The target was a MoaD/ThiS family protein from Planctomycetia.

Target sequence: MIRIGFSSTRWKRTIMTQWQVTLEFSGPLQRAMQTRELTVTGTGPCTLASILAALLVAQPRAAQALAVPADSVATTLPPGLLVLRNRVLLPLKPETSVTPGERLTLMPMISGG

Starting binder sequence: QEEEEFEFENEEALEYYVDNYPPVFLKNMSIFDDLINGDDEARAEFFADYDEEQISLVIDIYRALYDYWKRRQ

Computed backbone of the complex, before any changes:
Amino acid sequence: MIRIGFSSTRWKRTIMTQWQVTLEFSGPLQRAMQTRELTVTGTGPCTLASILAALLVAQPRAAQALAVPADSVATTLPPGLLVLRNRVLLPLKPETSVTPGERLTLMPMISGG
Amino acid sequence: QEEEEFEFENEEALEYYVDNYPPVFLKNMSIFDDLINGDDEARAEFFADYDEEQISLVIDIYRALYDYWKRRQ
């Protein structure tokens, strides 16, 4: 990673906390996303909010697929979304931590209508 | 938080869904018996976009949510 006007202290580990998470799309979400999975990357805390924000940047169609208004991205999690880590359901709140390198499964809740 | 504490985090997630998203949760839970005990047409409609591995996972998750919700009733 190179920066214009850099100093040797700029690439210290304190600002290069980079994470990578693989998202699997299940059910109707897989069809809406037109892919079974997508790897997203970001920096800073690896949370559900930052992961979903990275998803919306990488795939703008995710806003419609998740039923999230495009103008309110990353600050509001879709209420009908199930997020799993290793087949275990995670609390659906913005600050929920995710281990970098993990694989998450995203699926919509089954609705009766 | 380690191996033995994993059930606690799962319970936190179950509680969060039941407490914070009751309309969506209740709607999904009310069709759970239909998915388990209903006919093949009802299942096919709800799982049309899912493969067999995904269906198994969804049923496991919904059973856990449903059992938690029933314990609280």

All structures and binding outcomes described here were predicted by computation, and none was measured in an assay.

## Mutant 1: Glu12→Arg + Tyr16→Phe

In binder helix 1, Glu12 touched target Pro91 and formed a salt bridge with Lys93, while Tyr16 contacted Lys93 and hydrogen-bonded to the Leu92 backbone. Computed against the parent sequence, the pair was flat for binding. Arg12 had no stable contact, and Phe16 lay against target residues 91–93. Both polar links appeared dispensable, although a new hydrogen bond from binder Tyr17 to the target Leu90 backbone may have compensated.

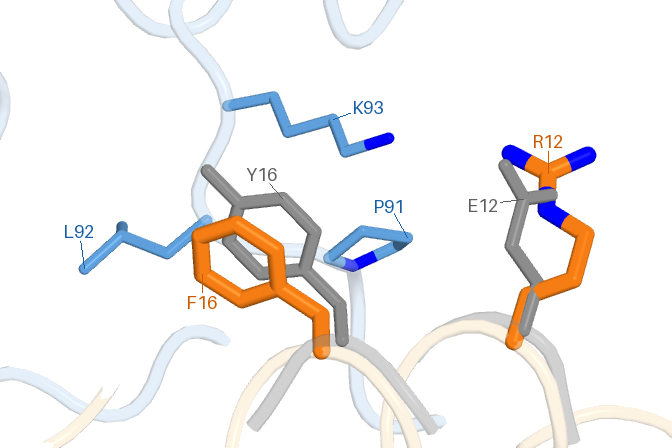
Tyr16→Phe and Glu12→Arg near target Pro91, Leu92 and Lys93, with old side chains gray, new ones orange and target residues blue. The close-ups each come from a single predicted structure, whose polar contacts are dashed; some don't hold up in repeat predictions, and the text doesn't count them.

## Mutant 2: Val24→Gln

Val24, in binder helix 2, rested against target Met109. According to the structural model, the mutation left binding essentially unaffected. Gln24 made no lasting contact, suggesting that the hydrophobic one had contributed little.

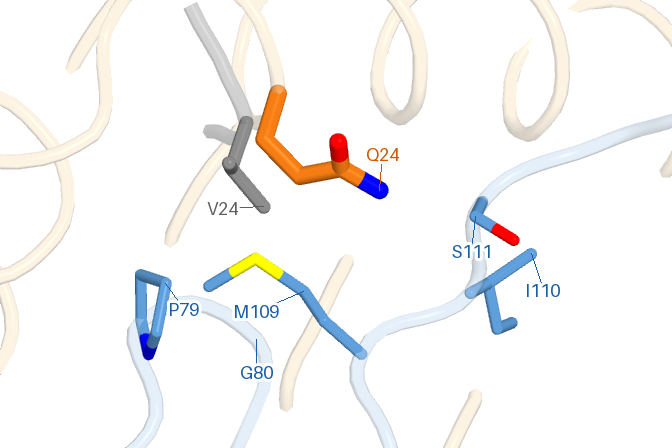
Val24→Gln with target Pro79, Gly80, Met109, Ile110 and Ser111.

## Mutant 3: Glu9→Asp

Glu9, in the binder's N-terminal loop, formed a salt bridge with target Arg85. Swapped into the parent sequence, aspartate did not appreciably alter predicted binding. The shorter side chain lost the bridge, which was therefore probably of little value.

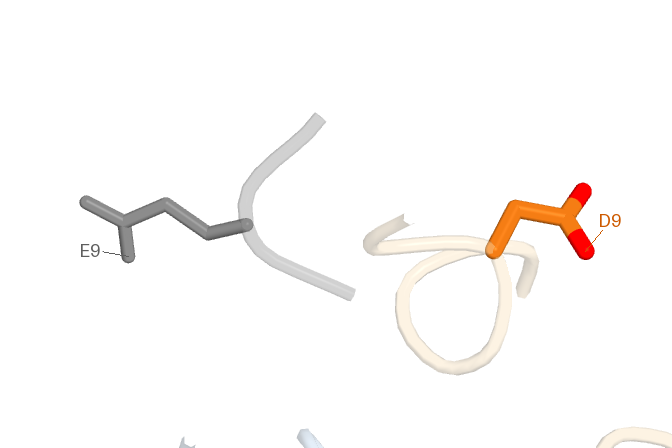
Glu9→Asp with the old binder overlaid on the new pose and no target residue near enough to draw.

## Mutant 4: Phe46→Leu + Asp51→Tyr

Binder Phe46 (helix 3) contacted target Ile110, and Asp51, in the following loop, paired with target Arg36. The predicted outcome was no real change in binding. Leu46 only grazed Ile110, while Tyr51 lay against Arg36 and hydrogen-bonded to target Gln30, possibly offsetting the lost salt bridge.

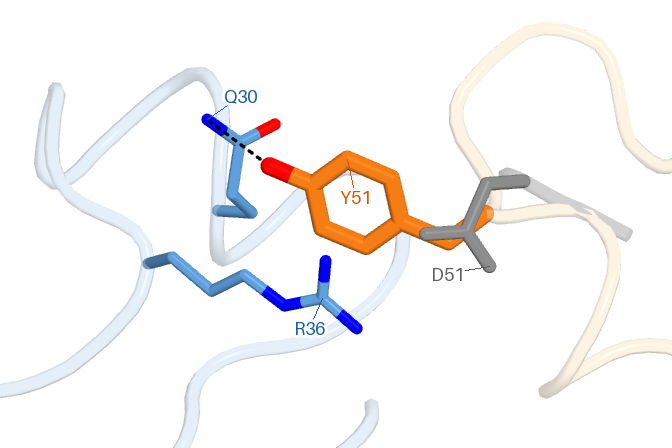
Asp51→Tyr with target Gln30 and Arg36.

## Mutant 5: Tyr21→Ile + Leu65→Tyr

Tyr21, in the loop after binder helix 1, touched target Pro79, and Leu65 (helix 4) brushed target Leu89. Computed against the parent sequence, the mutant was negative for binding. It could not be placed confidently on the target, so contacts offered no explanation, and neither mutation could be singled out.

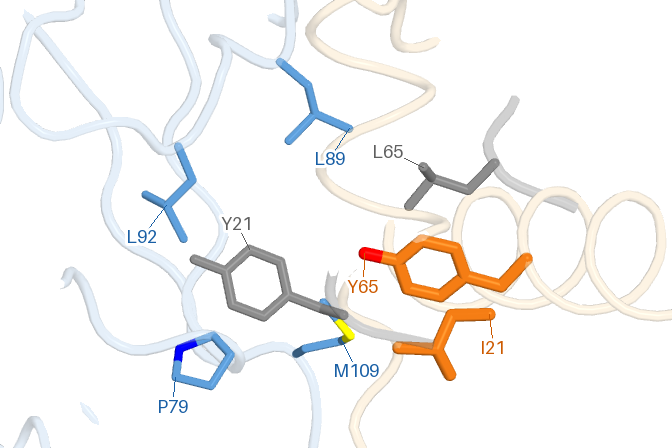
Tyr21→Ile and Leu65→Tyr with target Pro79, Leu89, Leu92 and Met109.

## Mutant 6: Ala13→Ser + Tyr21→His

Binder Ala13 (helix 1) sat against target Leu89, Leu90 and Pro91, and loop residue Tyr21 against Pro79. In the structural model, these mutations left binding about the same. Ser13 kept alanine's contacts and added a hydrogen bond to the Leu89 backbone. His21 had no stable partner, suggesting that its predecessor's Pro79 contact was not essential.

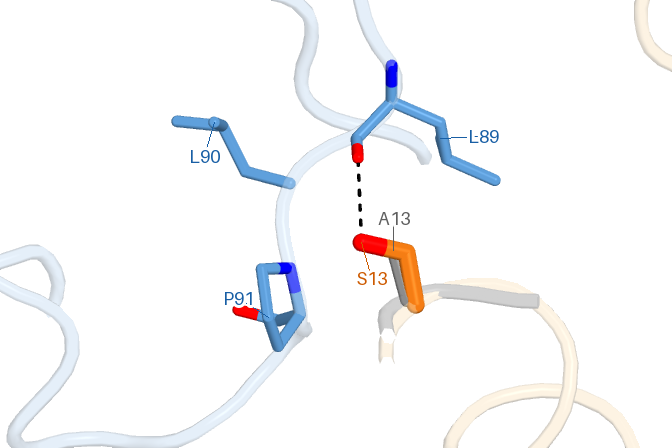
Ala13→Ser with target Leu89, Leu90 and Pro91.

## Mutant 7: Tyr16→Trp

Tyr16 of binder helix 1 contacted target Leu92 and Lys93, with a hydrogen bond to the Leu92 backbone. Introducing tryptophan did not noticeably alter predicted binding. Like phenylalanine, it lost that bond and reached target Pro91, so extra aromatic bulk seemed tolerated but unrewarded.

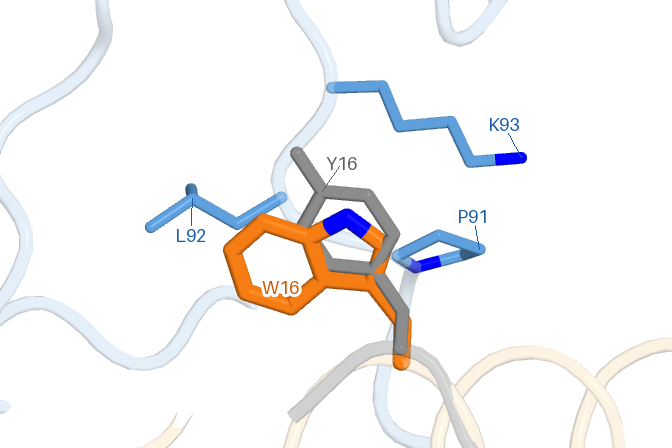
Tyr16→Trp with target Pro91, Leu92 and Lys93.

## Mutant 8: Phe46→Ile + Gln54→Glu

Binder Phe46 (helix 3) touched target Ile110. Gln54 (helix 4) met target Ser26 and hydrogen-bonded to Gln30 and the Gly27 backbone. The result was no real change in computed binding. Ile46 retained the hydrophobic contact and Glu54 bonded to Ser26 instead, apparently an even exchange.

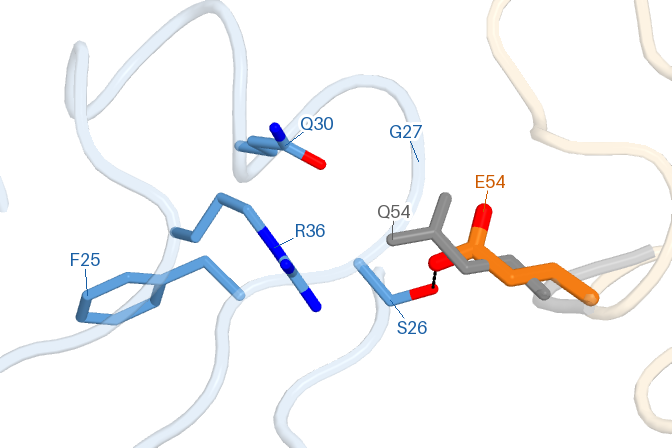
Gln54→Glu with target Phe25, Ser26, Gly27, Gln30 and Arg36.

## Mutant 9: Leu35→Val

Leu35, in binder helix 2, contacted target Ile110. Relative to the parent sequence, the mutation was flat for computed binding. The shorter valine no longer held the contact, which was presumably peripheral.

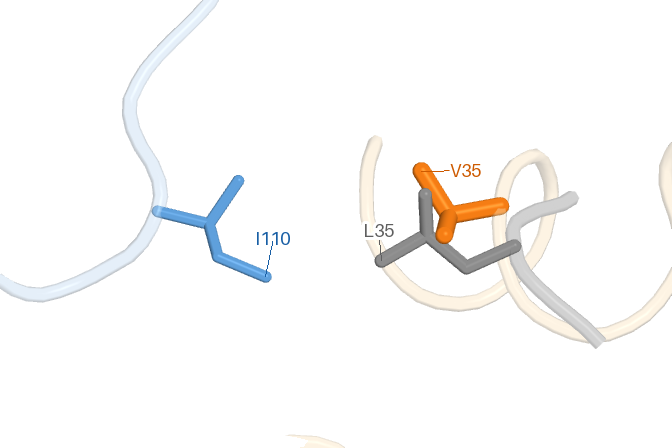
Leu35→Val with target Ile110.

## Mutant 10: Tyr21→Phe

Binder loop residue Tyr21 lay against target Pro79. According to the structural model, removing its hydroxyl increased binding, and the mutant became the parent sequence. Phe21 had no consistent contact itself, but the pose shifted. Binder Phe6 met target Leu89, and Glu7 formed backbone-to-backbone hydrogen bonds with target Arg87 and Leu89, while helix 1 gave up some contacts. This strand-like pairing may have supplied the gain, though the contacts did not explain the shift.

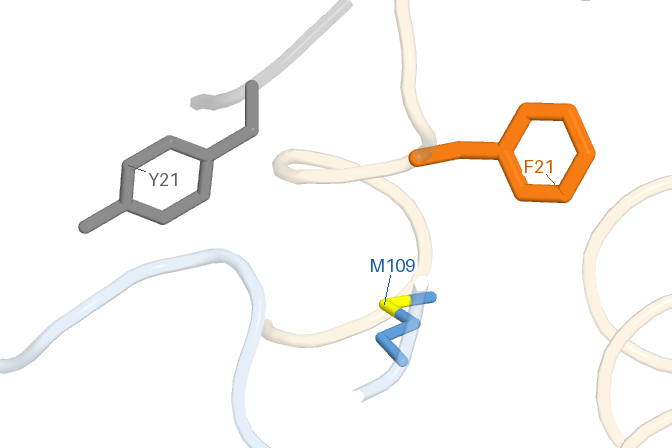
Tyr21→Phe near target Met109, with the old binder overlaid on the new pose.

## Mutant 11: Ala13→Val + Tyr16→Thr

In the shifted pose, binder helix 1 touched target Pro91 through Ala13 and Leu92 through Tyr16. Swapped into the parent sequence, the two mutations boosted predicted binding and were carried forward. Val13 reached target residues 89–91, and Thr16 contacted residues 91–93 and hydrogen-bonded to the Leu92 backbone. Together, the compact branched side chains probably fitted this largely nonpolar loop more closely.

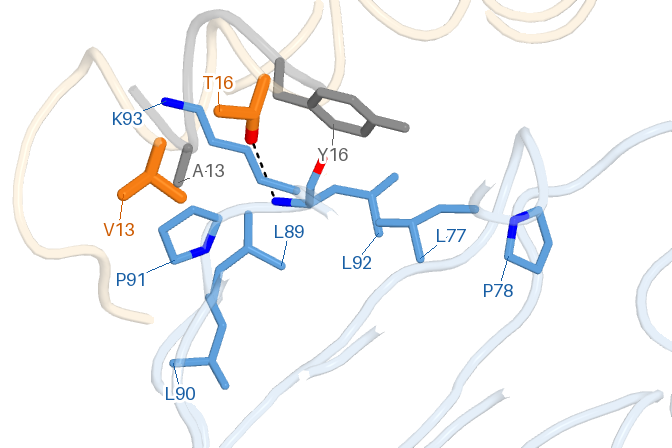
Tyr16→Thr and Ala13→Val with target Leu77, Pro78 and the stretch from Leu89 to Lys93.

## Mutant 12: Phe8→Leu + Tyr50→Phe

Both positions lay in binder loops. Phe8 grazed target Val88 and Leu89, while Tyr50 contacted target Gly27 and Pro28 and hydrogen-bonded to the Pro108 backbone. The predicted outcome was a loss of binding. Phe50 kept the ring contacts but lacked the bonding hydroxyl, Leu8 disengaged, and binder Glu7 lost its backbone pairing. Either loss of hydrogen bonding could have been responsible.

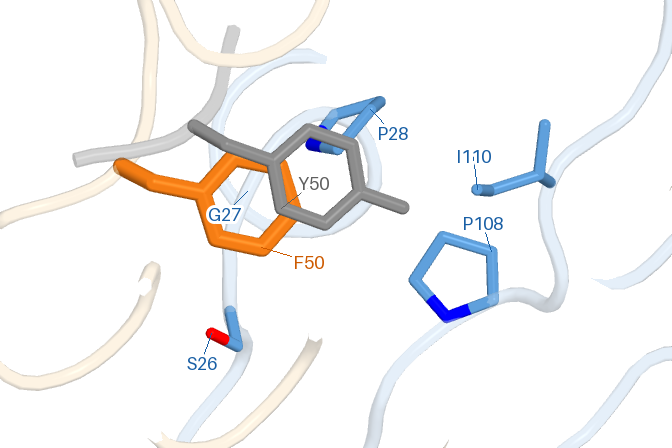
Tyr50→Phe with target Ser26, Gly27, Pro28, Pro108 and Ile110.

## Mutant 13: Asn20→Ser

Asn20, in binder helix 1, made only marginal contact with target Pro79 and Leu92. Computed against the parent sequence, the mutation was positive for binding and was retained. Ser20 hydrogen-bonded to the target Gly80 backbone, which its short side chain was probably well placed to reach. The backbone of binder Glu5 also gained a bond to target Arg87.

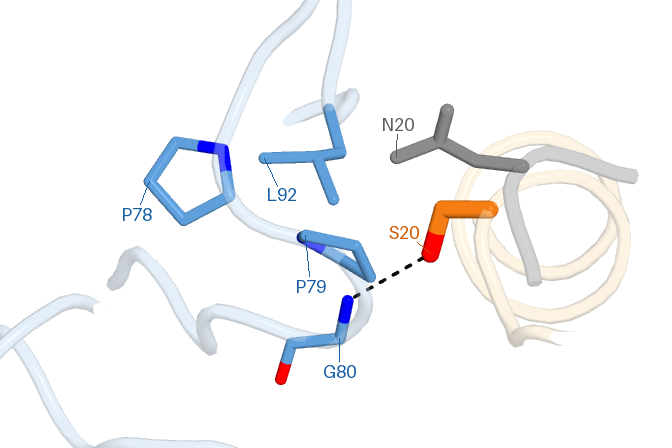
Asn20→Ser with target Pro78, Pro79, Gly80 and Leu92.

## Mutant 14: Val58→Leu + Tyr62→Ala

In binder helix 4, both residues touched target Ile110, and Tyr62 also hydrogen-bonded to its backbone. According to the structural model, the pair increased binding, giving a new parent sequence. Leu58 contacted target Met107, and Ala62 merely brushed Met109. Binder Phe21 and Phe25 now met Ile110, and Phe32 met Met109. Removing the large ring may have allowed this hydrophobic repacking, although neither mutation was tested alone.

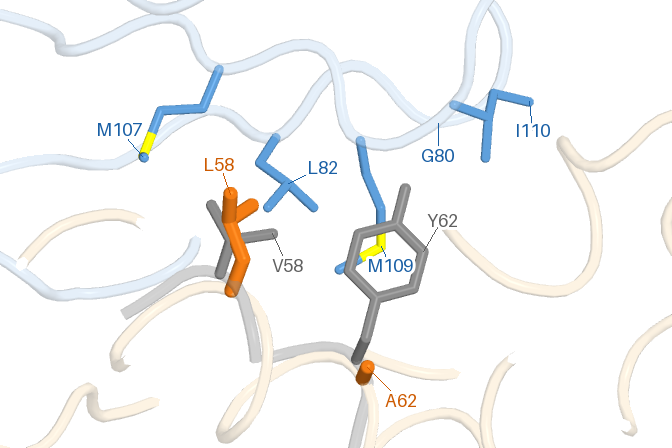
Tyr62→Ala and Val58→Leu with target Gly80, Leu82, Met107, Met109 and Ile110.

## Mutant 15: Phe46→Leu + Leu65→Ile

Binder Phe46 (helix 3) now only grazed target Met109, whereas Leu65 (helix 4) rested against it. Placed in the parent sequence, these mutations impaired predicted binding. Leu46 skimmed target Ser111, Ile65 made only slight contacts, and binder Ile61 lost Met109. Because Leu46 had been tolerated in mutant 4, looser packing around position 65 was the likelier, though unproven, cause.

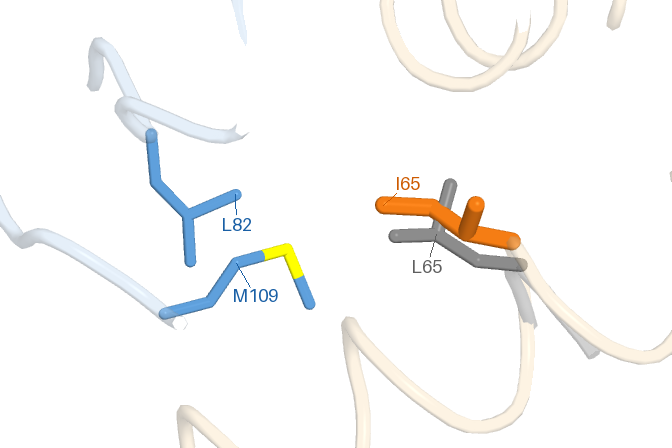
Leu65→Ile with target Leu82 and Met109.

## Mutant 16: Ser20→Pro + Ile61→Leu

Binder Ser20 (helix 1) bonded to the target Gly80 backbone, and Ile61 (helix 4) contacted target Leu82 and Met109. The outcome was a large loss of predicted binding. Pro20 made no stable contact, Leu61 kept only Leu82, and binder Glu7 lost its backbone bond to target Leu89. Proline lacks a hydroxyl and may also have distorted the helix, but its effect was not separable from that of Leu61.

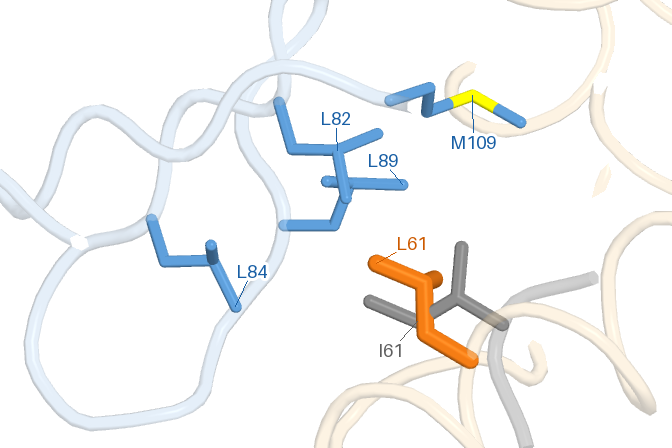
Ile61→Leu with target Leu82, Leu84, Leu89 and Met109.

## Mutant 17: Glu4→Met + Leu14→Met

Glu4, in the binder's N-terminal loop, lay against target Arg87 and hydrogen-bonded to it through its own backbone. Leu14 (helix 1) brushed target Leu89. Computed against the parent sequence, the mutant was strongly negative for binding. Met14 kept the slight contact, but Met4 disengaged, suggesting that the acidic residue had helped hold the loop beside the positively charged arginine.

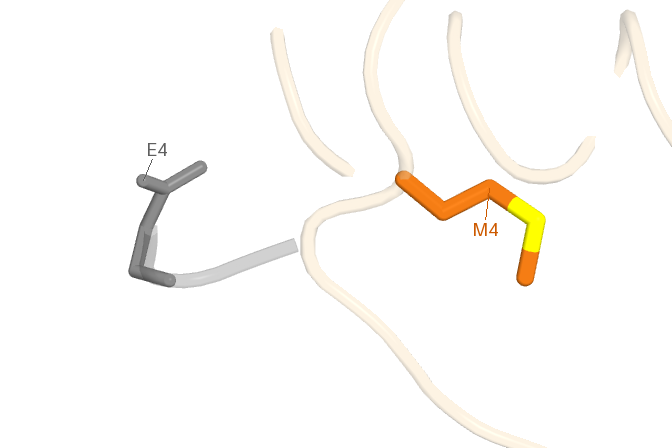
Glu4→Met with the old binder overlaid on the new pose and no target residue within drawing range.

## Mutant 18: Phe32→Tyr

Phe32, in binder helix 2, contacted target Met109. According to the structural model, tyrosine decreased binding. The ring still touched Met109, but binder Ile61 no longer did. The added hydroxyl may have disturbed this nonpolar cluster.

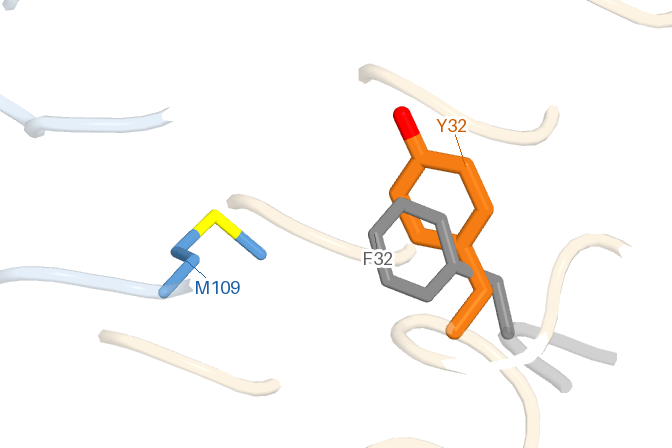
Phe32→Tyr with target Met109.

## Mutant 19: Glu4→Thr + Asp49→Val

In the binder's loops, Glu4 engaged target Arg87, while Asp49 touched target Gly27 and Pro28 and formed a salt bridge with Arg31. Swapped into the parent sequence, the pair severely impaired predicted binding. Thr4 lost Arg87, and Val49 kept its neighbors but could not form the bridge. Removing either acid from beside an arginine could have contributed, and the echo of mutant 17 pointed to Glu4 without isolating it.

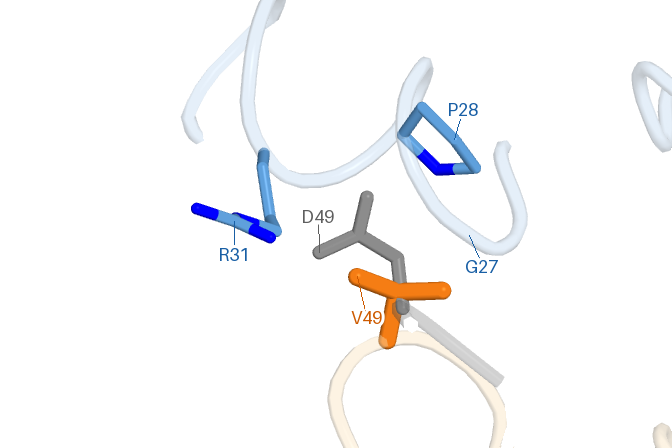
Asp49→Val with target Gly27, Pro28 and Arg31.

## Final design and target preferences

The best design was mutant 14, which carried Ala13→Val + Tyr16→Thr + Asn20→Ser + Tyr21→Phe + Val58→Leu + Tyr62→Ala. Its predicted binding was far better than that of the starting binder, and its interface was modelled with confidence.

Final binder sequence: QEEEEFEFENEEVLETYVDSFPPVFLKNMSIFDDLINGDDEARAEFFADYDEEQISLLIDIARALYDYWKRRQ

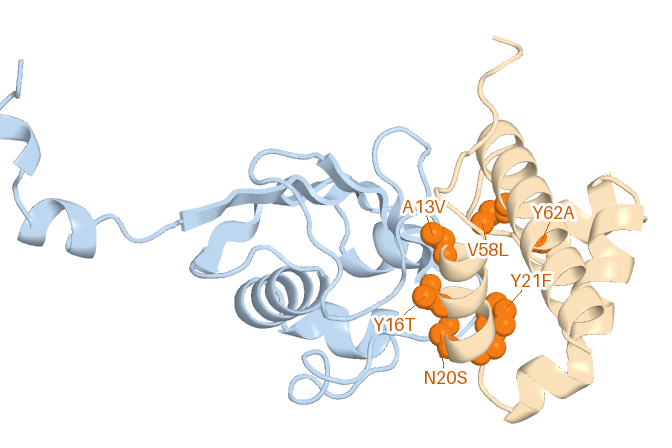
The final complex, with the target pale blue, the binder pale orange and side chains differing from the start as orange spheres.

The predictions favored nonpolar side chains over target Leu82, Met107, Met109 and Ile110, supplied by binder Phe21, Phe25, Phe32, Leu57, Leu58, Ile61 and Leu65, with a small residue at position 62. Along target residues 89–93, they favored compact Val13 and Thr16 beside Tyr17, which bonded to the target Val83 and Leu90 backbones. Further hydrogen bonds to the target backbone came from binder Ser20, the Tyr50 hydroxyl and the Glu7 main chain, while acidic Glu4 and Asp49 faced target Arg87 and Arg31.

The predictions disfavored a hydroxyl on the ring at binder position 21 or 32. Less certainly, because the evidence came from paired mutations, they argued against proline at position 20, reshaping Ile61 or Leu65, and removing the Tyr50 hydroxyl or the charges at positions 4 and 49. The starting salt bridges at binder positions 9, 12 and 51 appeared expendable.